# Side-chain swaps in a minibinder against a MarR family regulator

The target is a DNA-binding MarR family transcriptional regulator from Actinomycetes.

Target sequence: MVGEPAAGPSLLYAVKQVELAVRAHLDELLRPTGTTALQYTALTVLARRDGLTSAELARNAFVTPQSMGDLVTALERRDLVARHRDPRHARRLLISLTPAGQELLTRVEAQVRALEERMLADLTADERADLRNYLNRCRSALADGPAR

Starting binder: GLSPAIRKKYKKGEKEFLKVQERYKAGKATEAEYKKAFKEFIKKVAKAVQPQLDKAPDDDDYNNAVDGFIADLSFLYDISYDDARDELYRQLQ

This is the structural model for those sequences.
Amino acid sequence: MVGEPAAGPSLLYAVKQVELAVRAHLDELLRPTGTTALQYTALTVLARRDGLTSAELARNAFVTPQSMGDLVTALERRDLVARHRDPRHARRLLISLTPAGQELLTRVEAQVRALEERMLADLTADERADLRNYLNRCRSALADGPAR
Amino acid sequence: GLSPAIRKKYKKGEKEFLKVQERYKAGKATEAEYKKAFKEFIKKVAKAVQPQLDKAPDDDDYNNAVDGFIADLSFLYDISYDDARDELYRQLQ
Repeated sequence: MVGEPAAGPSLLYAVKQVELAVRAHLDELLRPTGTTALQYTALTVLARRDGLTSAELARNAFVTPQSMGDLVTALERRDLVARHRDPRHARRLLISLTPAGQELLTRVEAQVRALEERMLADLTADERADLRNYLNRCRSALADGPAR
Repeated sequence: GLSPAIRKKYKKGEKEFLKVQERYKAGKATEAEYKKAFKEFIKKVAKAVQPQLDKAPDDDDYNNAVDGFIADLSFLYDISYDDARDELYRQLQ
């Protein structure tokens, strides 16, 4: 007998519950740094892919270009990111991590890792690997979404 | 993004590119032939969108508009976002 969705939350709802819990803990963890979870996400995107326009960063962080513009301005005021022009295209305005932005990511790395470990504590190594695989496949299935 | 009016400006180039892309996906065109057709196609798209981009009031609006064109190119023509981005910026003035 297969369990009915009405007997428990749908997987869509389950994913939302986990995301909200992670965001709440991440916001609290980041509070001493003065950085929101969304700002932290933007910095991690830049750590992986340096030199993005505000629009490209918004796409990678799953926010609107307008919201990202405000977010980038806030980060730039704190010297966590810097804007510079692409030498190959004068109108292409690129955003990069500064040394201060990199230092912030390094400073919270252990705490973020501890949060991840707490989230996964009841899962075996094999279950963690499966979870990563499943989440990646779900993300790929929805890669071109209505967020645009 | 790529409005019907803009797409009309490069409609012949669109048809030419799609023919080569179809052949490439079927294993009937080489990667070199595909890349050449891709560059020629994006050159025509760049020419079609340049007038709108010239009217952008600042660089943020410019880059937001370009990103919208890149996203549409990727979605409409099954082109990788990164390839479309790199070539479009290379072709724009």

The structures and binding effects described here, however plausible, were computed and not measured.

## Trial 1: Y89E

Y89E ranked worse than the starting parent. Tyr89, in the binder's fourth helix, had rested against the target's His89 and Arg92, and with glutamate no reliable pose emerged. A negative charge might seem suited to arginine, but the ring's broad surface probably mattered more.

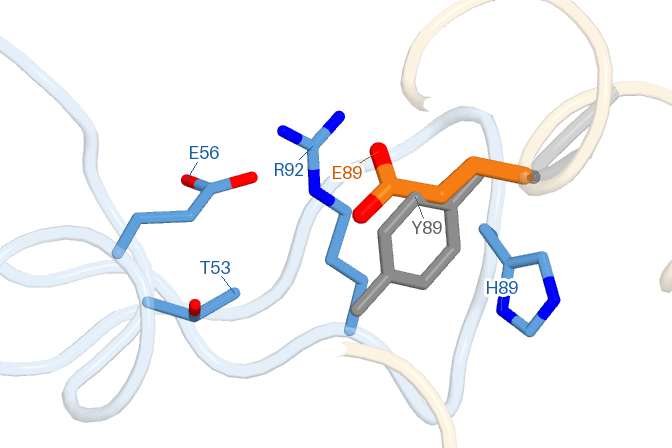
Y89E overlaid on the parent's pose near target His89 and Arg92, with the old side chain gray, the new one orange and target residues blue. Only one of the repeated predictions is pictured each time, with dashes for its possible hydrogen bonds; the description keeps to bonds found in a majority of the models.

## Trial 2: N64V + D67K + Y89W

This combination also ranked worse. In the binder's third helix, Asn64 had only grazed target Ala55 and Pro65, while Asp67 had formed salt bridges with target Arg59 and Arg148. The variant's placement was uncertain. Lysine facing those arginines was a plausible liability, though the three swaps could not be judged separately.

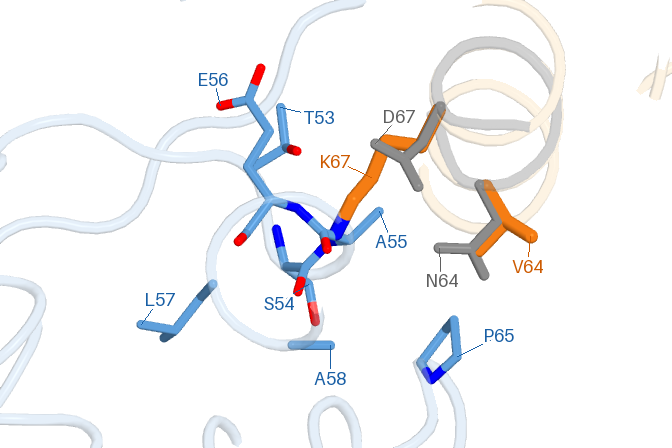
N64V and D67K overlaid on the parent's pose near target Ala55, Glu56 and Pro65.

## Trial 3: D82W

D82W ranked better and became the parent. Asp82, in the fourth helix, had paired with target Arg49, whereas tryptophan lay against Arg49, Leu52 and Asn60. The binder's Arg85 also gained a hydrogen bond to the target's Gly51 backbone and packing against Glu56. Covering this partly hydrophobic patch was apparently worth more than the salt bridge.

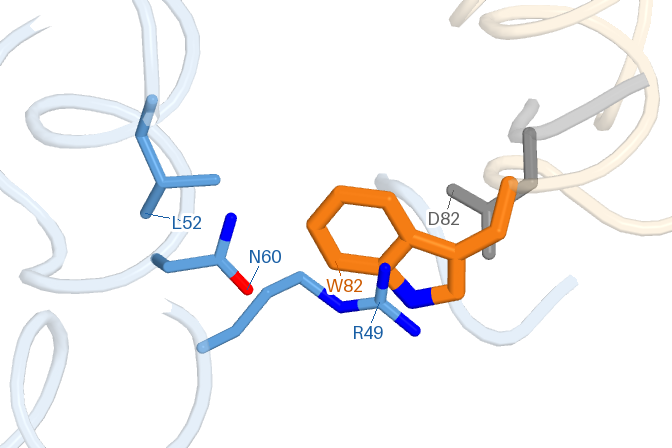
D82W beside target Arg49, Leu52 and Asn60.

## Trial 4: S74G

With S74G the ranking hardly moved, and the parent stayed. Ser74, in the third helix, had just brushed target Pro146. Glycine made no lasting contact, while neighboring Phe75 settled against target Asp144. The serine seemed to contribute little.

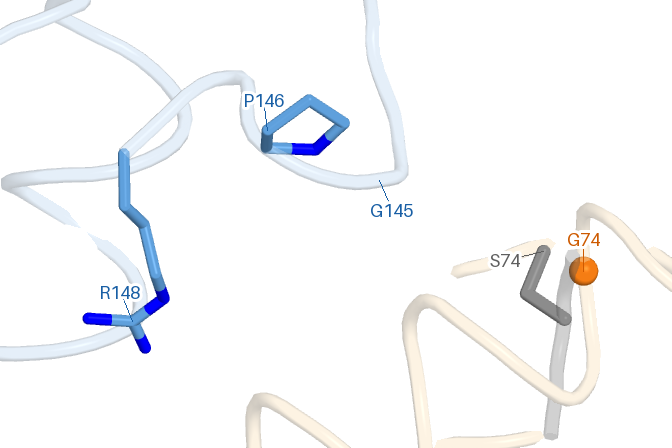
S74G near target Gly145, Pro146 and Arg148.

## Trial 5: N63D

The N63D variant ranked worse. Asn63, in the third helix, had touched target Thr53 and hydrogen-bonded to the backbone of target Arg91. Aspartate kept only the Thr53 contact. Asparagine's amide can donate a hydrogen bond to a backbone carbonyl and a carboxylate cannot, which likely explained the loss.

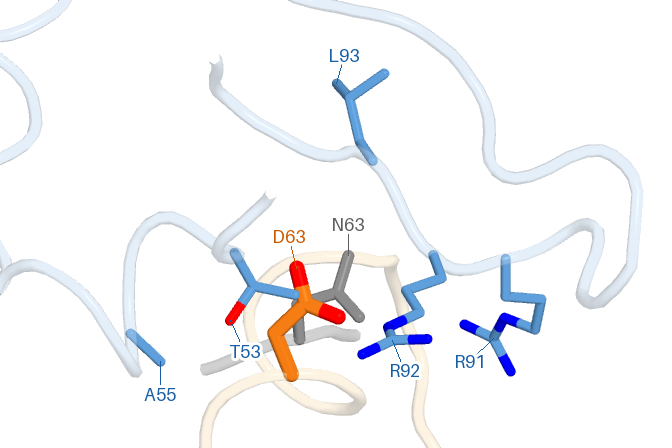
N63D beside target Thr53, Arg91 and Leu93.

## Trial 6: Y62K

Y62K ranked far worse. Tyr62, also in the third helix, had leaned on the target's His89 and Arg91 and hydrogen-bonded to the histidine. The lysine variant could not be placed with confidence, perhaps because a flexible, positive side chain suited this arginine-rich loop poorly.

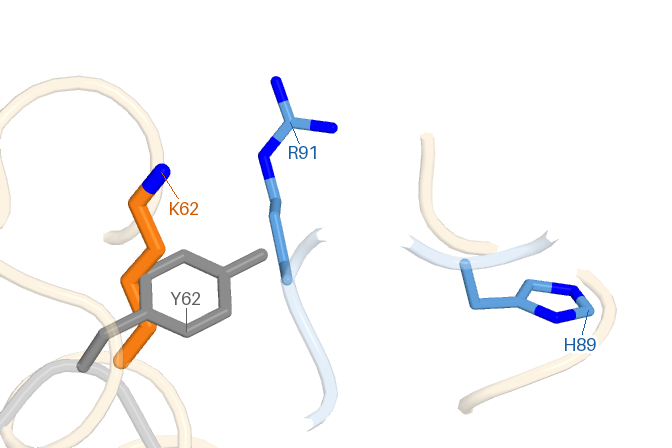
Y62K beside target His89 and Arg91.

## Trial 7: K28E + L76F + W82D

Together, these swaps ranked far worse, and the pose became uncertain. W82D removed the ring that had covered target Arg49, Leu52 and Asn60. However, the starting design had held a pose with Asp82, so the other swaps may have added to the damage. Neither the binder's loop residue Lys28 nor its third-helix Leu76 had steadily touched the target, so contacts could not explain their part.

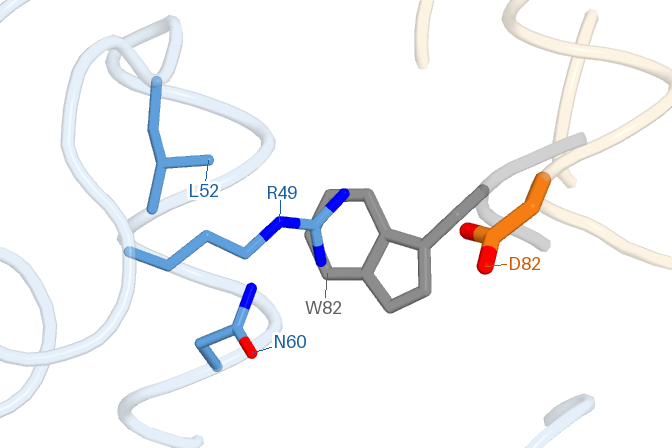
W82D beside target Arg49, Leu52 and Asn60.

## Trial 8: Y81W

Y81W ranked worse than the parent. Tyr81, in the fourth helix, had sat against target Arg59 and Pro146. Tryptophan met target Leu52 and Glu56 instead, and the binder's Trp82 lost touch with Leu52 and Asn60. The binder's Arg90 also came close to the like-charged target Arg88. The larger ring seemed to compete with its neighbor for the same patch.

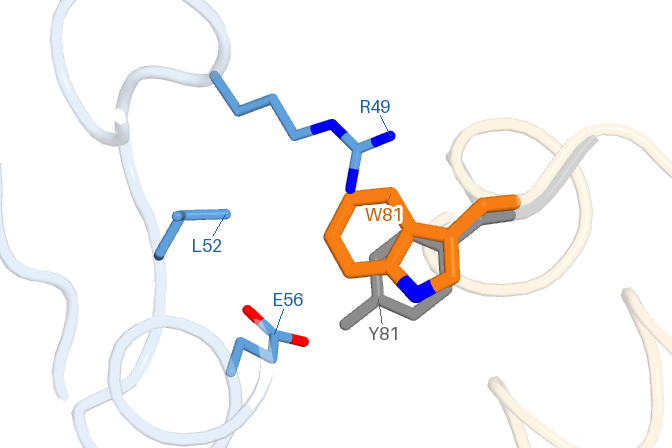
Y81W near target Arg49, Leu52 and Glu56, with the old binder overlaid on the new pose.

## Trial 9: Y81V

Y81V ranked worse too, with no dependable pose. Short, branched valine probably could not reach target Arg59 as tyrosine had. With both a larger and a smaller side chain falling behind, tyrosine looked like a good fit for the space.

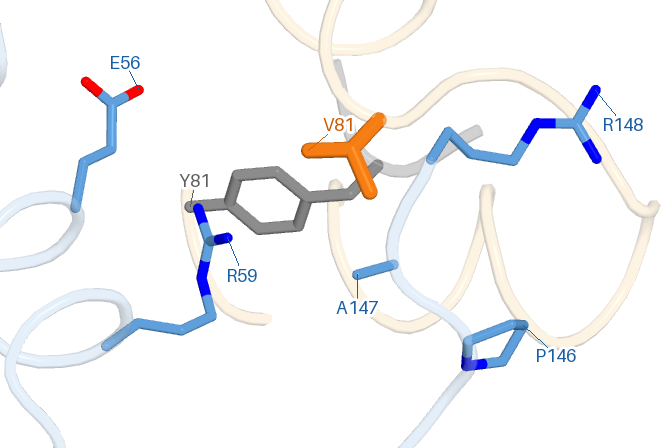
Y81V near target Glu56, Arg59 and Pro146.

## Trial 10: N63K + S74G + R85N

This trio ranked far worse and left the binder's placement unresolved. N63K replaced the amide that had bonded to the target's Arg91 backbone with a positive charge. R85N, in the fourth helix, removed the side chain that had engaged target Gly51 and Glu56. S74G had made little difference alone, so suspicion fell on the other two without singling out either.

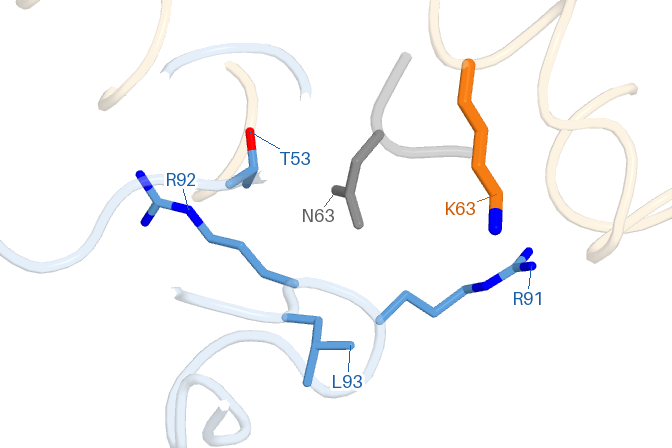
N63K overlaid on the parent's pose near target Thr53, Arg91 and Arg92.

## Trial 11: Y89W

On its own, Y89W ranked far better and joined D82W in the parent. Tryptophan kept the packing against target His89 and Arg92 and added a hydrogen bond to target Glu56, while its backbone bonded to His89. Elsewhere, binder Ala71 met target Arg59, and binder Asp86 formed a salt bridge with target Arg49.

Indole offers both a wide face and an NH donor, which probably suited this site. In trial 2, the accompanying swaps or the different parent may have masked that benefit.

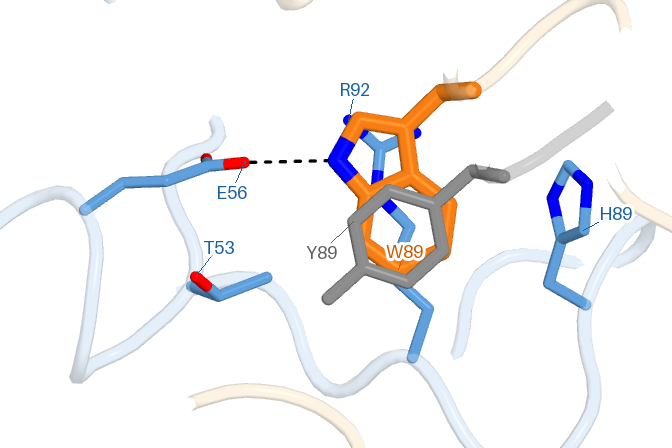
Y89W among target Glu56, His89 and Arg92.

## Trial 12: W89Q

W89Q ranked far worse. Glutamine hydrogen-bonded to the target's Asp86 and Arg92, still touched Arg92 and kept the backbone bond to His89. It lost the packing on His89 and the bond to target Glu56. As with glutamate earlier, a polar side chain seemed unable to stand in for an aromatic ring.

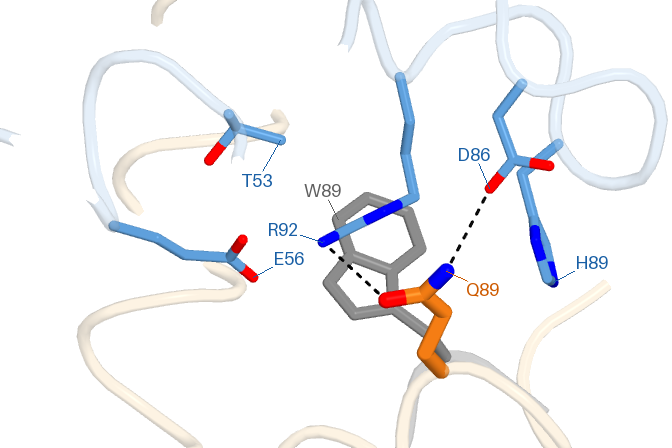
W89Q among target Glu56, Asp86, His89 and Arg92.

## Trial 13: D58E

D58E left the ranking essentially level and was not kept. This binder loop residue hydrogen-bonded to target Arg91 through its backbone both before and after, so side-chain length presumably mattered little.

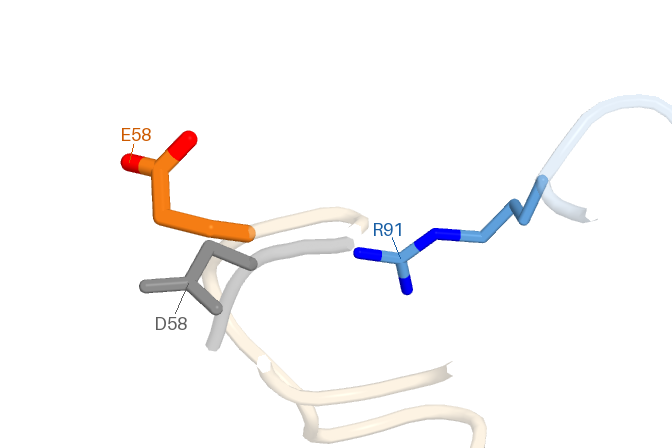
D58E beside target Arg91.

## Trial 14: A56V + N64Y + R85V

The three swaps ranked better, and all were carried forward. In the binder's loop, Val56 kept alanine's backbone bond to target Arg91. Where Asn64 had made only glancing contact, tyrosine lay across target Ser54, Ala55 and Pro65 and hydrogen-bonded to Ser54. Val85 still touched target Glu56, giving up arginine's salt bridge there and its bond to Gly51, but it also removed a positive charge near target Arg49 and Arg92.

Other contacts shifted as well. The binder's backbone bond to target Arg91 moved from Asp58 to Pro57, its Asp59 traded packing on Arg91 for target Leu93, and its Trp89 lost the backbone bond to His89. Added packing and reduced repulsion were both plausible causes of the gain, but no swap was tested alone.

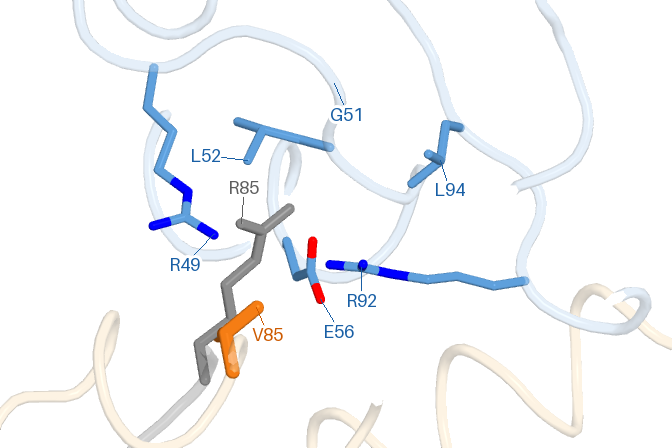
R85V near target Arg49, Gly51, Glu56 and Arg92.

## Trial 15: Y62L

Y62L ranked about the same, so tyrosine stayed. Leucine kept the contact with target Arg91 but not His89. Meanwhile, binder Asp59 regained packing on Arg91, Asp72 met target Pro146, and Phe75 shifted from target Asp144 to Gly145. Set beside the lysine result, this suggested that uncharged bulk mattered more here than the ring itself.

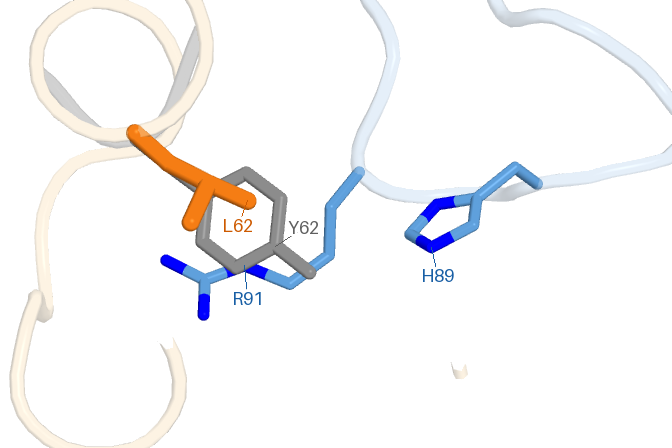
Y62L beside target His89 and Arg91.

## Trial 16: R7H

R7H made no appreciable difference to the ranking and was not adopted. Neither arginine nor histidine at this position in the binder's first helix held a steady contact with the target.

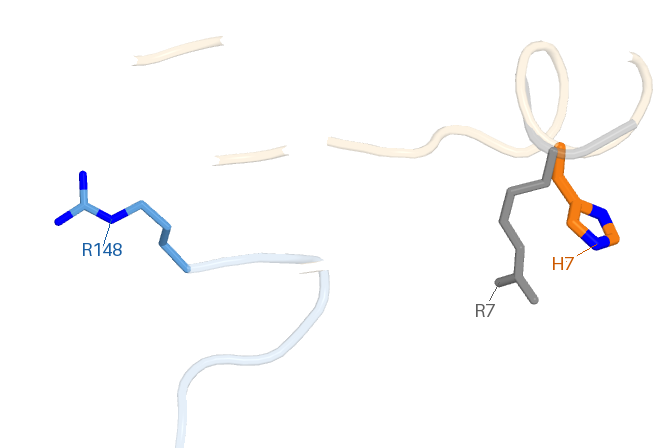
R7H shown with target Arg148.

## The best design and what the target favors

The best design came from trial 14 and carried A56V + N64Y + D82W + R85V + Y89W. It ranked far better than the start, with a confidently predicted interface.

Final binder: GLSPAIRKKYKKGEKEFLKVQERYKAGKATEAEYKKAFKEFIKKVAKAVQPQLDKVPDDDDYNYAVDGFIADLSFLYDISYWDAVDELWRQLQ

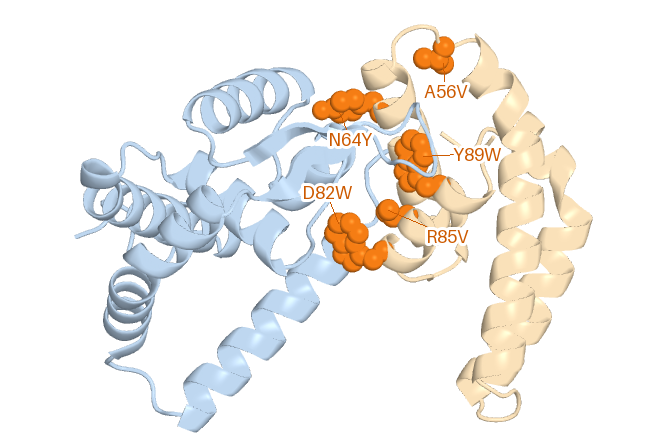
The final complex, with the target pale blue, the binder pale orange and side chains that differ from the start shown as orange spheres.

The predictions most clearly favored tryptophan at two binder positions: 82, covering target Arg49, Leu52 and Asn60, and 89, lying against target His89 and Arg92 while bonding to Glu56. They also favored Tyr81 against target Arg59, Asn63 bonding to the target backbone at Arg91 and Leu93, and a bulky uncharged residue at 62. Tyr64 and Val85 were supported only as part of a group with Val56.

Binder acids complemented the target's arginines, with Asp59 pairing with Arg85 and Arg91, Asp67 with Arg59, and Asp86 with Arg49, although none was tested alone. The swaps tried at binder positions 7, 58 and 74 mattered little.

The predictions argued against glutamate or glutamine at 89, aspartate at 63, tryptophan or valine at 81, and lysine at 62. Lysine at 63 or 67 appeared only in losing combinations, but also looked risky against such a positively charged surface.